# Swapping side chains on an antibody against N-acetylglutamate synthase

The target, N-acetylglutamate synthase from Bacteroidota (possibly one domain of it): MKINYHKKKFKAVDNSATGEVDQNTLFHYSQEGDVLWAVYQGSKIRLGTITGVVKEDGTLEFSYQHVNEHGEIKSGKCVSQPEILEDGRIKLHEQWQWDNDGSRGESILEEVKLSDN

The starting antibody Fv: VH: EVQLVESGGGLVQPGGSLRLSCVASGFTFSNYFMNWVRQAPGKGLEWLSYISPSGNTKYYADSVKGRFTISRDNAKNSMYLQMNSLRAEDTAVYYCVRKRKGDYGYDESDIIGSWGQGTLVTVSS VL: DIVMTQSPLSLPVTPGEPASISCRSSQSLKFVDDNFLDWYLQKPGQSPQLLIYLATNRLSGVPDRFSGSGSGTDFTLKISRVEAEDVGVYYCMQSLFRITFGQGTRLEIK

Modelled complex:
Amino acid sequence: MKINYHKKKFKAVDNSATGEVDQNTLFHYSQEGDVLWAVYQGSKIRLGTITGVVKEDGTLEFSYQHVNEHGEIKSGKCVSQPEILEDGRIKLHEQWQWDNDGSRGESILEEVKLSDN
Amino acid sequence: EVQLVESGGGLVQPGGSLRLSCVASGFTFSNYFMNWVRQAPGKGLEWLSYISPSGNTKYYADSVKGRFTISRDNAKNSMYLQMNSLRAEDTAVYYCVRKRKGDYGYDESDIIGSWGQGTLVTVSS
Amino acid sequence: DIVMTQSPLSLPVTPGEPASISCRSSQSLKFVDDNFLDWYLQKPGQSPQLLIYLATNRLSGVPDRFSGSGSGTDFTLKISRVEAEDVGVYYCMQSLFRITFGQGTRLEIK
Repeated sequence: MKINYHKKKFKAVDNSATGEVDQNTLFHYSQEGDVLWAVYQGSKIRLGTITGVVKEDGTLEFSYQHVNEHGEIKSGKCVSQPEILEDGRIKLHEQWQWDNDGSRGESILEEVKLSDN
Repeated sequence: EVQLVESGGGLVQPGGSLRLSCVASGFTFSNYFMNWVRQAPGKGLEWLSYISPSGNTKYYADSVKGRFTISRDNAKNSMYLQMNSLRAEDTAVYYCVRKRKGDYGYDESDIIGSWGQGTLVTVSS
Repeated sequence: DIVMTQSPLSLPVTPGEPASISCRSSQSLKFVDDNFLDWYLQKPGQSPQLLIYLATNRLSGVPDRFSGSGSGTDFTLKISRVEAEDVGVYYCMQSLFRITFGQGTRLEIK
């Protein structure tokens, strides 16, 4: 099934403690063809960006970078597997890795409905 | 040293209920997704469920969805599996499983303790 | 879910001979530089024990006759000289996403 991420918003529902995004971080996804990009911010994230690709099965592979609350620039890689919820929203199951030290974690993002804004 | 210890297995009749516990030590339990896996006698390994670090996200294999409920208490370093409406095919050894820590510079003691020893559940009339 | 397929499912081996077990995944298990594929041995009456993690890394204390190789979707566990203590069922497991297992390969001495 083809998944389109264009103009979708996501919130982190869960994350490993070594990650910096949380439920107050909002992600704005955009897509053109198989190219994905996003901006995210909130909580510990002053500004973050994502650039990556959407695979045929809807899996996302991307790099991210952001400025955290301490002014540090942090970056990493992520692979994200979509799940379509019964109400049609997308849940993203993510494996991520920091570029600087190779440490890894997992996170779950969930699509935000417009009424939740 | 990472350790996972299951308990709560036993003999139960079809249609009955049982609650399994998994107590964790040697790592920051609240940082990890946790899993239940089972193995029926003479059969392969079957993933059953996972629960997110906060406990807010839970996922189940189709074979147990609607009958089993995973939960966790991070203050007690514990995960639970509430099993209701048990069937003969639920007879198995049940394991709690943590995925290996993915941090740079792995500690092998952390890797070794990623599976519990298992607790036997027997569903028989 | 990522489907893991093992072959062979039954592997009789004469002691001292090599053994090879294949594991194939329905999706690539490679993320950055690592393949999220582990090999376990379950000896009779025991819980599974880890042998190889991230496709190629032998756990400390595991004999050097065990080796893992492969990348992406194709992985192999090799035992250079099978010993009696190697009897059991070998499982591959992926942990890139929701954990899934191969069917198991029963290694028997004959």

The site lay mostly on target strands, spanning V13–N15, K77–E83, K91–Q97 and R104–I108, along with the loop at S16–T18. Every structure and binding outcome here was computed, and nothing was measured. Numbering runs sequentially along each chain rather than following an antibody scheme. Each design was built on, and compared with, the best so far: the baseline.

## Heavy-chain F33S

We began in CDR-H1, where F33 rested against target E106 and I108. With serine there, predicted affinity was about the same, and the baseline stayed. S33 hydrogen-bonded to E106, perhaps just offsetting the lost ring packing.

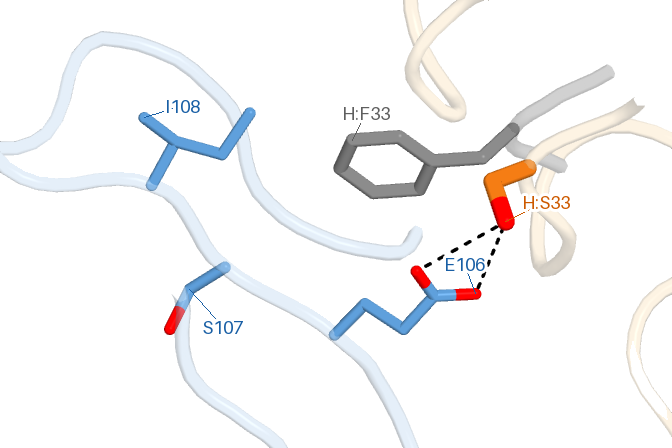
Heavy-chain F33S beside target E106 and I108, with the old side chain gray, the new one orange and target residues blue. Throughout, dashed lines are the polar contacts of just the one model drawn; the discussion ignores those that don't recur across predictions.

## Heavy-chain Y106R and light-chain D34I+L96I+F97L

Heavy-chain Y106 hydrogen-bonded to target R104, and light-chain D34 formed a salt bridge with it. Light-chain L96 touched target Q95, while F97 covered V79–Q81.

This design was far less likely to bind, by the model, and was dropped. No reliable pose emerged. Removing an acid and adding a positive charge near R104 may have hurt, though no swap was isolated.

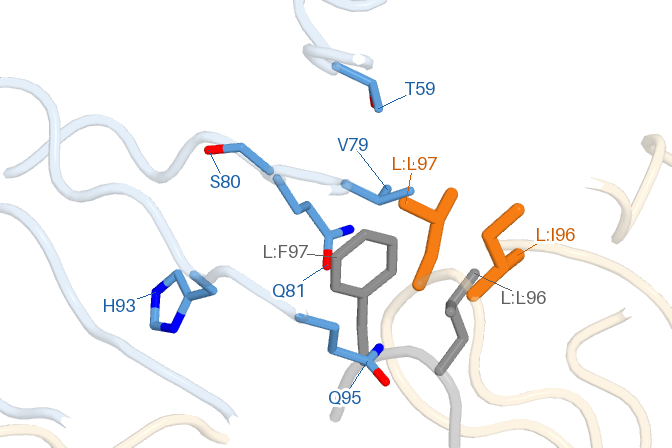
Light-chain L96I+F97L near target V79, S80, Q81 and Q95.

## Heavy-chain S54Q+T57V+K101L+Y104S

In CDR-H2, S54 hydrogen-bonded to target D14, and T57 touched I108. In CDR-H3, K101 had no lasting contact, while Y104 lay against target D101–S103.

Predicted binding was far stronger, and this became the baseline. Q54 reached the backbone of target N15, V57 stayed on I108, L101 settled against R104–E106, and S104 made no steady contact. Leucine plausibly suited a spot beside an arginine better than lysine did, but the gain belonged to the set.

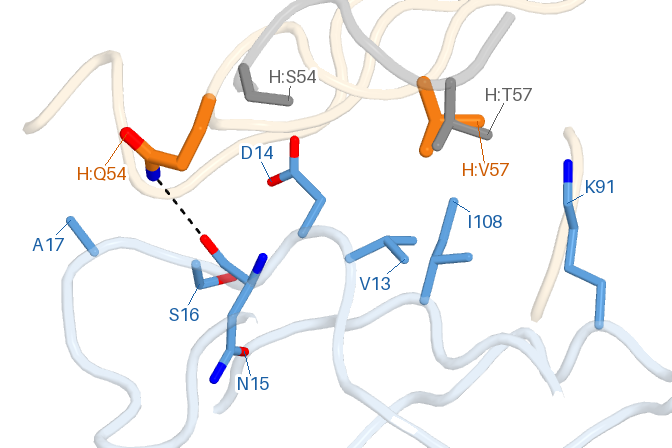
Heavy-chain S54Q+T57V near target D14, N15 and I108.

## Heavy-chain D103S and light-chain S95L

Both positions were peripheral: heavy-chain D103 grazed target G102–R104, and light-chain S95 grazed Q95. The pair was computed to be favorable and was carried forward. The new serine only brushed R104 and the leucine only brushed Q95, so the contacts left the gain unexplained.

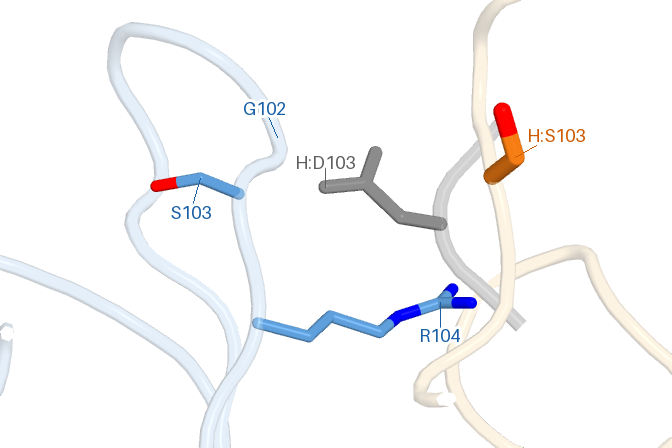
Heavy-chain D103S beside target G102, S103 and R104.

## Heavy-chain S30P+P53L+K99Y and light-chain L96D

Heavy-chain S30 shared a backbone hydrogen bond with target A17, P53 leaned on N15 and S16, and K99 paired with E106. Light-chain L96 bonded to target Q95 through its backbone.

Predicted affinity fell sharply, and the baseline stood. The model could not place the antibody confidently. Removing one proline and adding another may have reshaped the loops, and tyrosine could not replace lysine's charge.

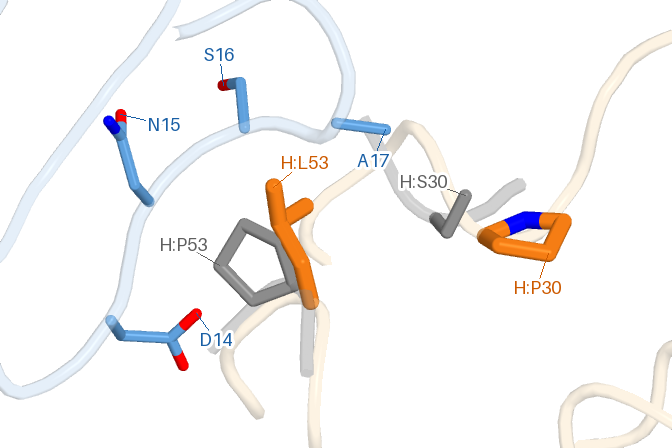
Heavy-chain S30P+P53L near target N15, S16 and A17.

## Heavy-chain S30L+Q54L+N56H+L101W

S30 held the backbone of target A17, Q54 bonded to D14 and N15, N56 bonded to V13 and D14, and L101 lay along R104–E106.

Predicted binding was weaker, so these were set aside. H56 kept the old contacts, and W101 added packing on target Q95 and a hydrogen bond to E106. However, the bonds from positions 30 and 54 to A17 and N15 disappeared, which may have outweighed those additions.

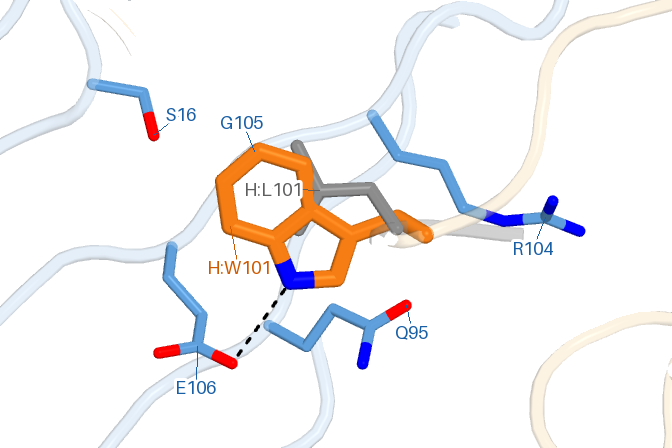
Heavy-chain L101W beside target Q95, R104, G105 and E106.

## Heavy-chain S52Q

S52, in CDR-H2, sat against target D14 and hydrogen-bonded to it. This lone swap was computed to be highly unfavorable and was discarded. No dependable pose was found. Glutamine can also donate hydrogen bonds, so its length was the likelier problem.

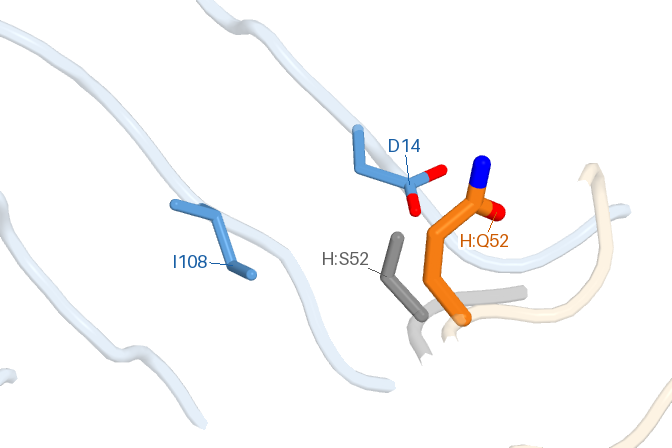
Heavy-chain S52Q near target D14 and I108.

## Heavy-chain N56F and light-chain F31W+F36L+L96F

Heavy-chain N56 bonded to target V13 and D14. Light-chain F31 spread across target K77–V79, Q95–Q97 and R104; F36 touched Q95 and R104; and L96 bonded to Q95.

The model rated this design much less likely to bind, and it went no further. F56 lost the V13 bond, W31 lost K77, and L36 barely reached its partners. F96 picked up target V79, but light-chain F97 lost it. The larger rings may have displaced useful contacts.

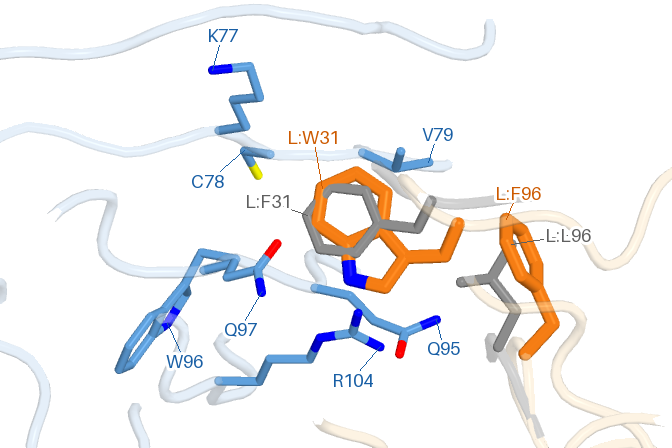
Light-chain F31W+L96F against target K77–V79 and Q95–Q97.

## Heavy-chain Q54R+L101G

Q54 bonded to target D14 and N15, and L101 covered R104–E106. Predicted affinity came out lower, leaving the baseline unchanged.

R54 gained a salt bridge with D14 but gave up N15, while G101 traded side-chain packing for a backbone bond to G105. CDR-H1 also lost bonds to target S16 and A17. The new charge pair apparently could not cover these losses.

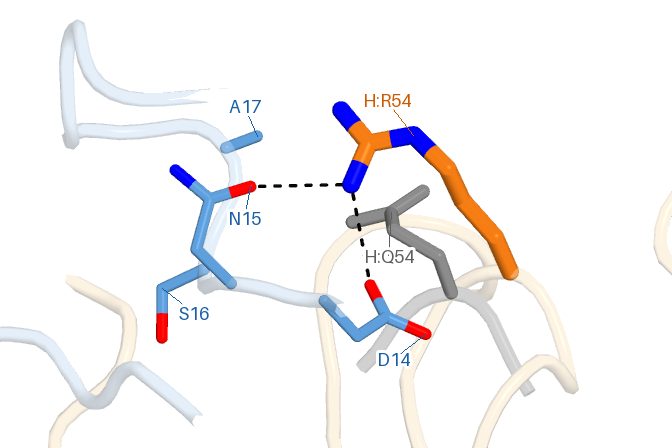
Heavy-chain Q54R beside target D14, N15 and S16.

## Heavy-chain N56V+K99R

N56 hydrogen-bonded to target D14 and the backbone of V13, while K99 formed a salt bridge with E106. Predicted binding was much weaker, and neither swap was kept.

R99 preserved the bridge, but V56 had no polar side chain to bond with V13. That loss, shared with the earlier phenylalanine, was a plausible cause, although arginine's bulk could also have mattered.

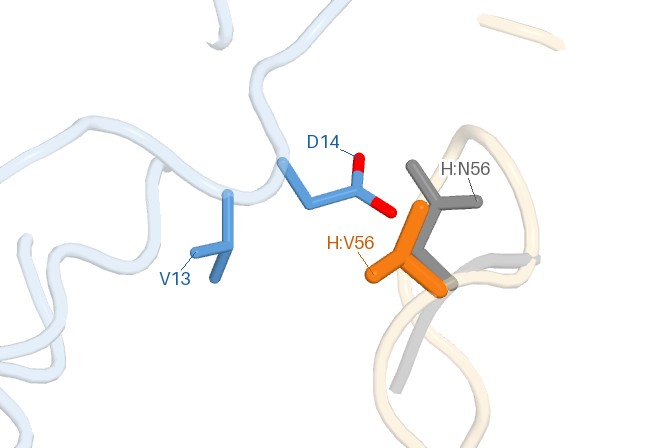
Heavy-chain N56V beside target V13 and D14.

## Heavy-chain F33S

F33 still rested on target E106 and I108 when this swap returned on the current baseline. This time predicted affinity was higher, and the design became the baseline.

S33 again hydrogen-bonded to E106. Heavy-chain Y50 now packed against target I108, and N31 added contacts with S16 and T18. With L101 also covering E106, the ring may have become dispensable.

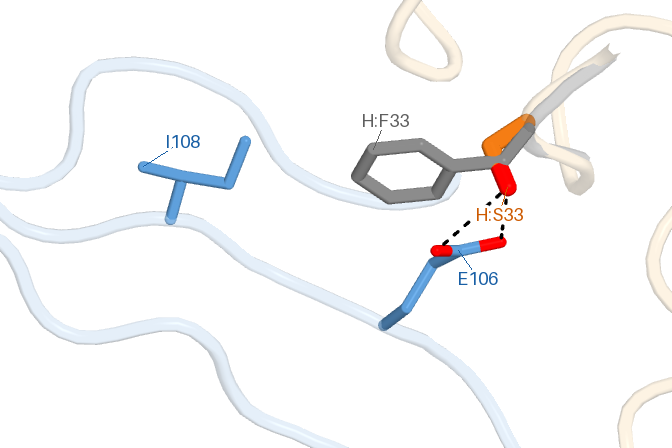
Heavy-chain F33S beside target E106 and I108.

## Heavy-chain G102V

This CDR-H3 glycine hydrogen-bonded through its backbone to target R104. Valine was computed to be unfavorable and was not retained. The bond vanished, and neighboring L101 slipped off target E106, suggesting that the loop relied on glycine's flexibility or small size.

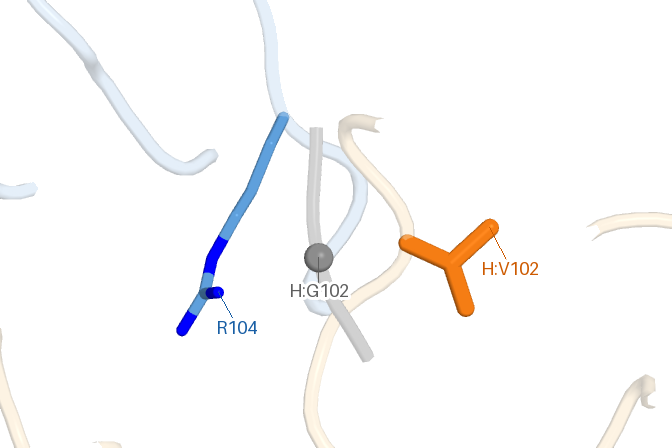
Heavy-chain G102V beside target R104.

## Heavy-chain G55D+G102N and light-chain V32I+F36L

Heavy-chain G55 and G102 made backbone bonds to target D14 and R104, respectively. Light-chain V32 touched target K77, and F36 touched Q95 and R104.

By the model, this design was less likely to bind, so the baseline held. I32 added target Q97, but N102 lost the R104 bond and L36 again fell short. D55 kept its backbone bond while placing an acid near D14, a possible repulsion.

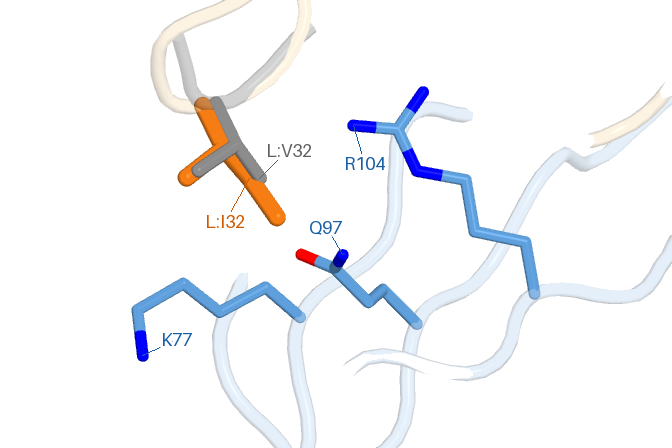
Light-chain V32I near target K77 and Q97.

## Heavy-chain S52N+Y59D

S52 bonded to target D14. Y59 bonded to target E83 and K91 and packed against E83 and H93.

Predicted affinity was far lower, and the pair was rejected. N52 kept the D14 contacts, but D59 made no lasting contact, and CDR-H1 loosened from target S16 and A17. Aspartate was probably too short and repelled by E83, though a larger residue at 52 may also have contributed.

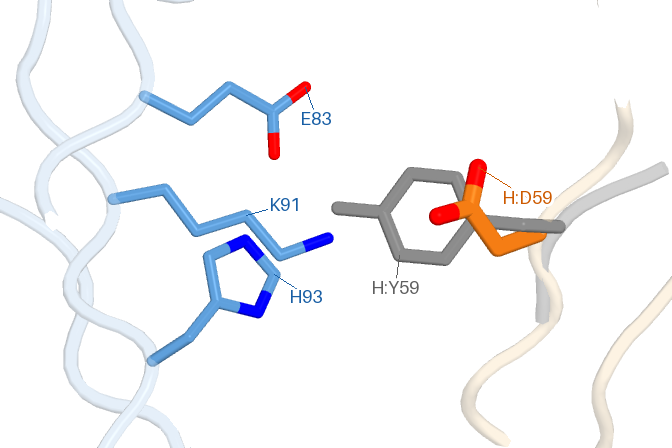
Heavy-chain Y59D near target E83, K91 and H93.

## What this target wants

The best design carried heavy-chain F33S+S54Q+T57V+K101L+D103S+Y104S and light-chain S95L, with predicted binding far stronger than at the start.

Its sequence: VH: EVQLVESGGGLVQPGGSLRLSCVASGFTFSNYSMNWVRQAPGKGLEWLSYISPQGNVKYYADSVKGRFTISRDNAKNSMYLQMNSLRAEDTAVYYCVRKRLGSSGYDESDIIGSWGQGTLVTVSS VL: DIVMTQSPLSLPVTPGEPASISCRSSQSLKFVDDNFLDWYLQKPGQSPQLLIYLATNRLSGVPDRFSGSGSGTDFTLKISRVEAEDVGVYYCMQLLFRITFGQGTRLEIK

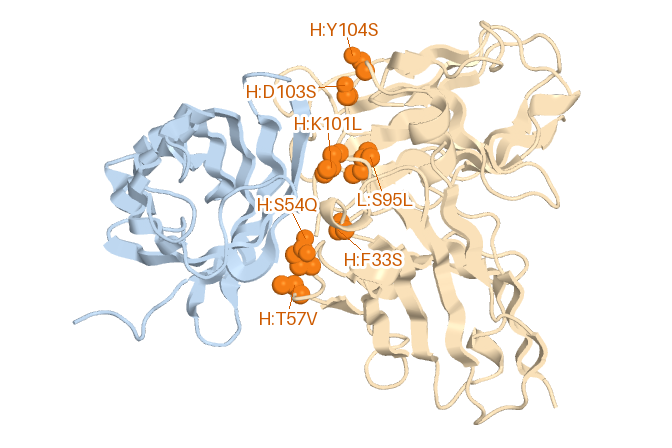
The whole final complex, with the target pale blue, the binder pale orange and side chains that differ from the start as orange spheres.

Along target V13–T18, the predictions favored hydrogen bonding from heavy-chain N31, a small S52, and the amides Q54 and N56. Around target E106 and I108, they favored heavy-chain K99 for charge, L101 and V57 for packing, and, once the other swaps were in, S33. Heavy-chain Y59 spanned target E83, K91 and H93, while G102 bonded to R104.

On the light chain, the best design kept the acid D34 opposite target R104, and the aromatic F31, F36 and F97 across the strands.

The predictions argued against lengthening heavy-chain S52 or replacing heavy-chain G102. Less certainly, since these swaps came in groups, they disfavored hydrophobic residues at heavy-chain 56, acids facing target acids, and smaller side chains at light-chain 36 and 97.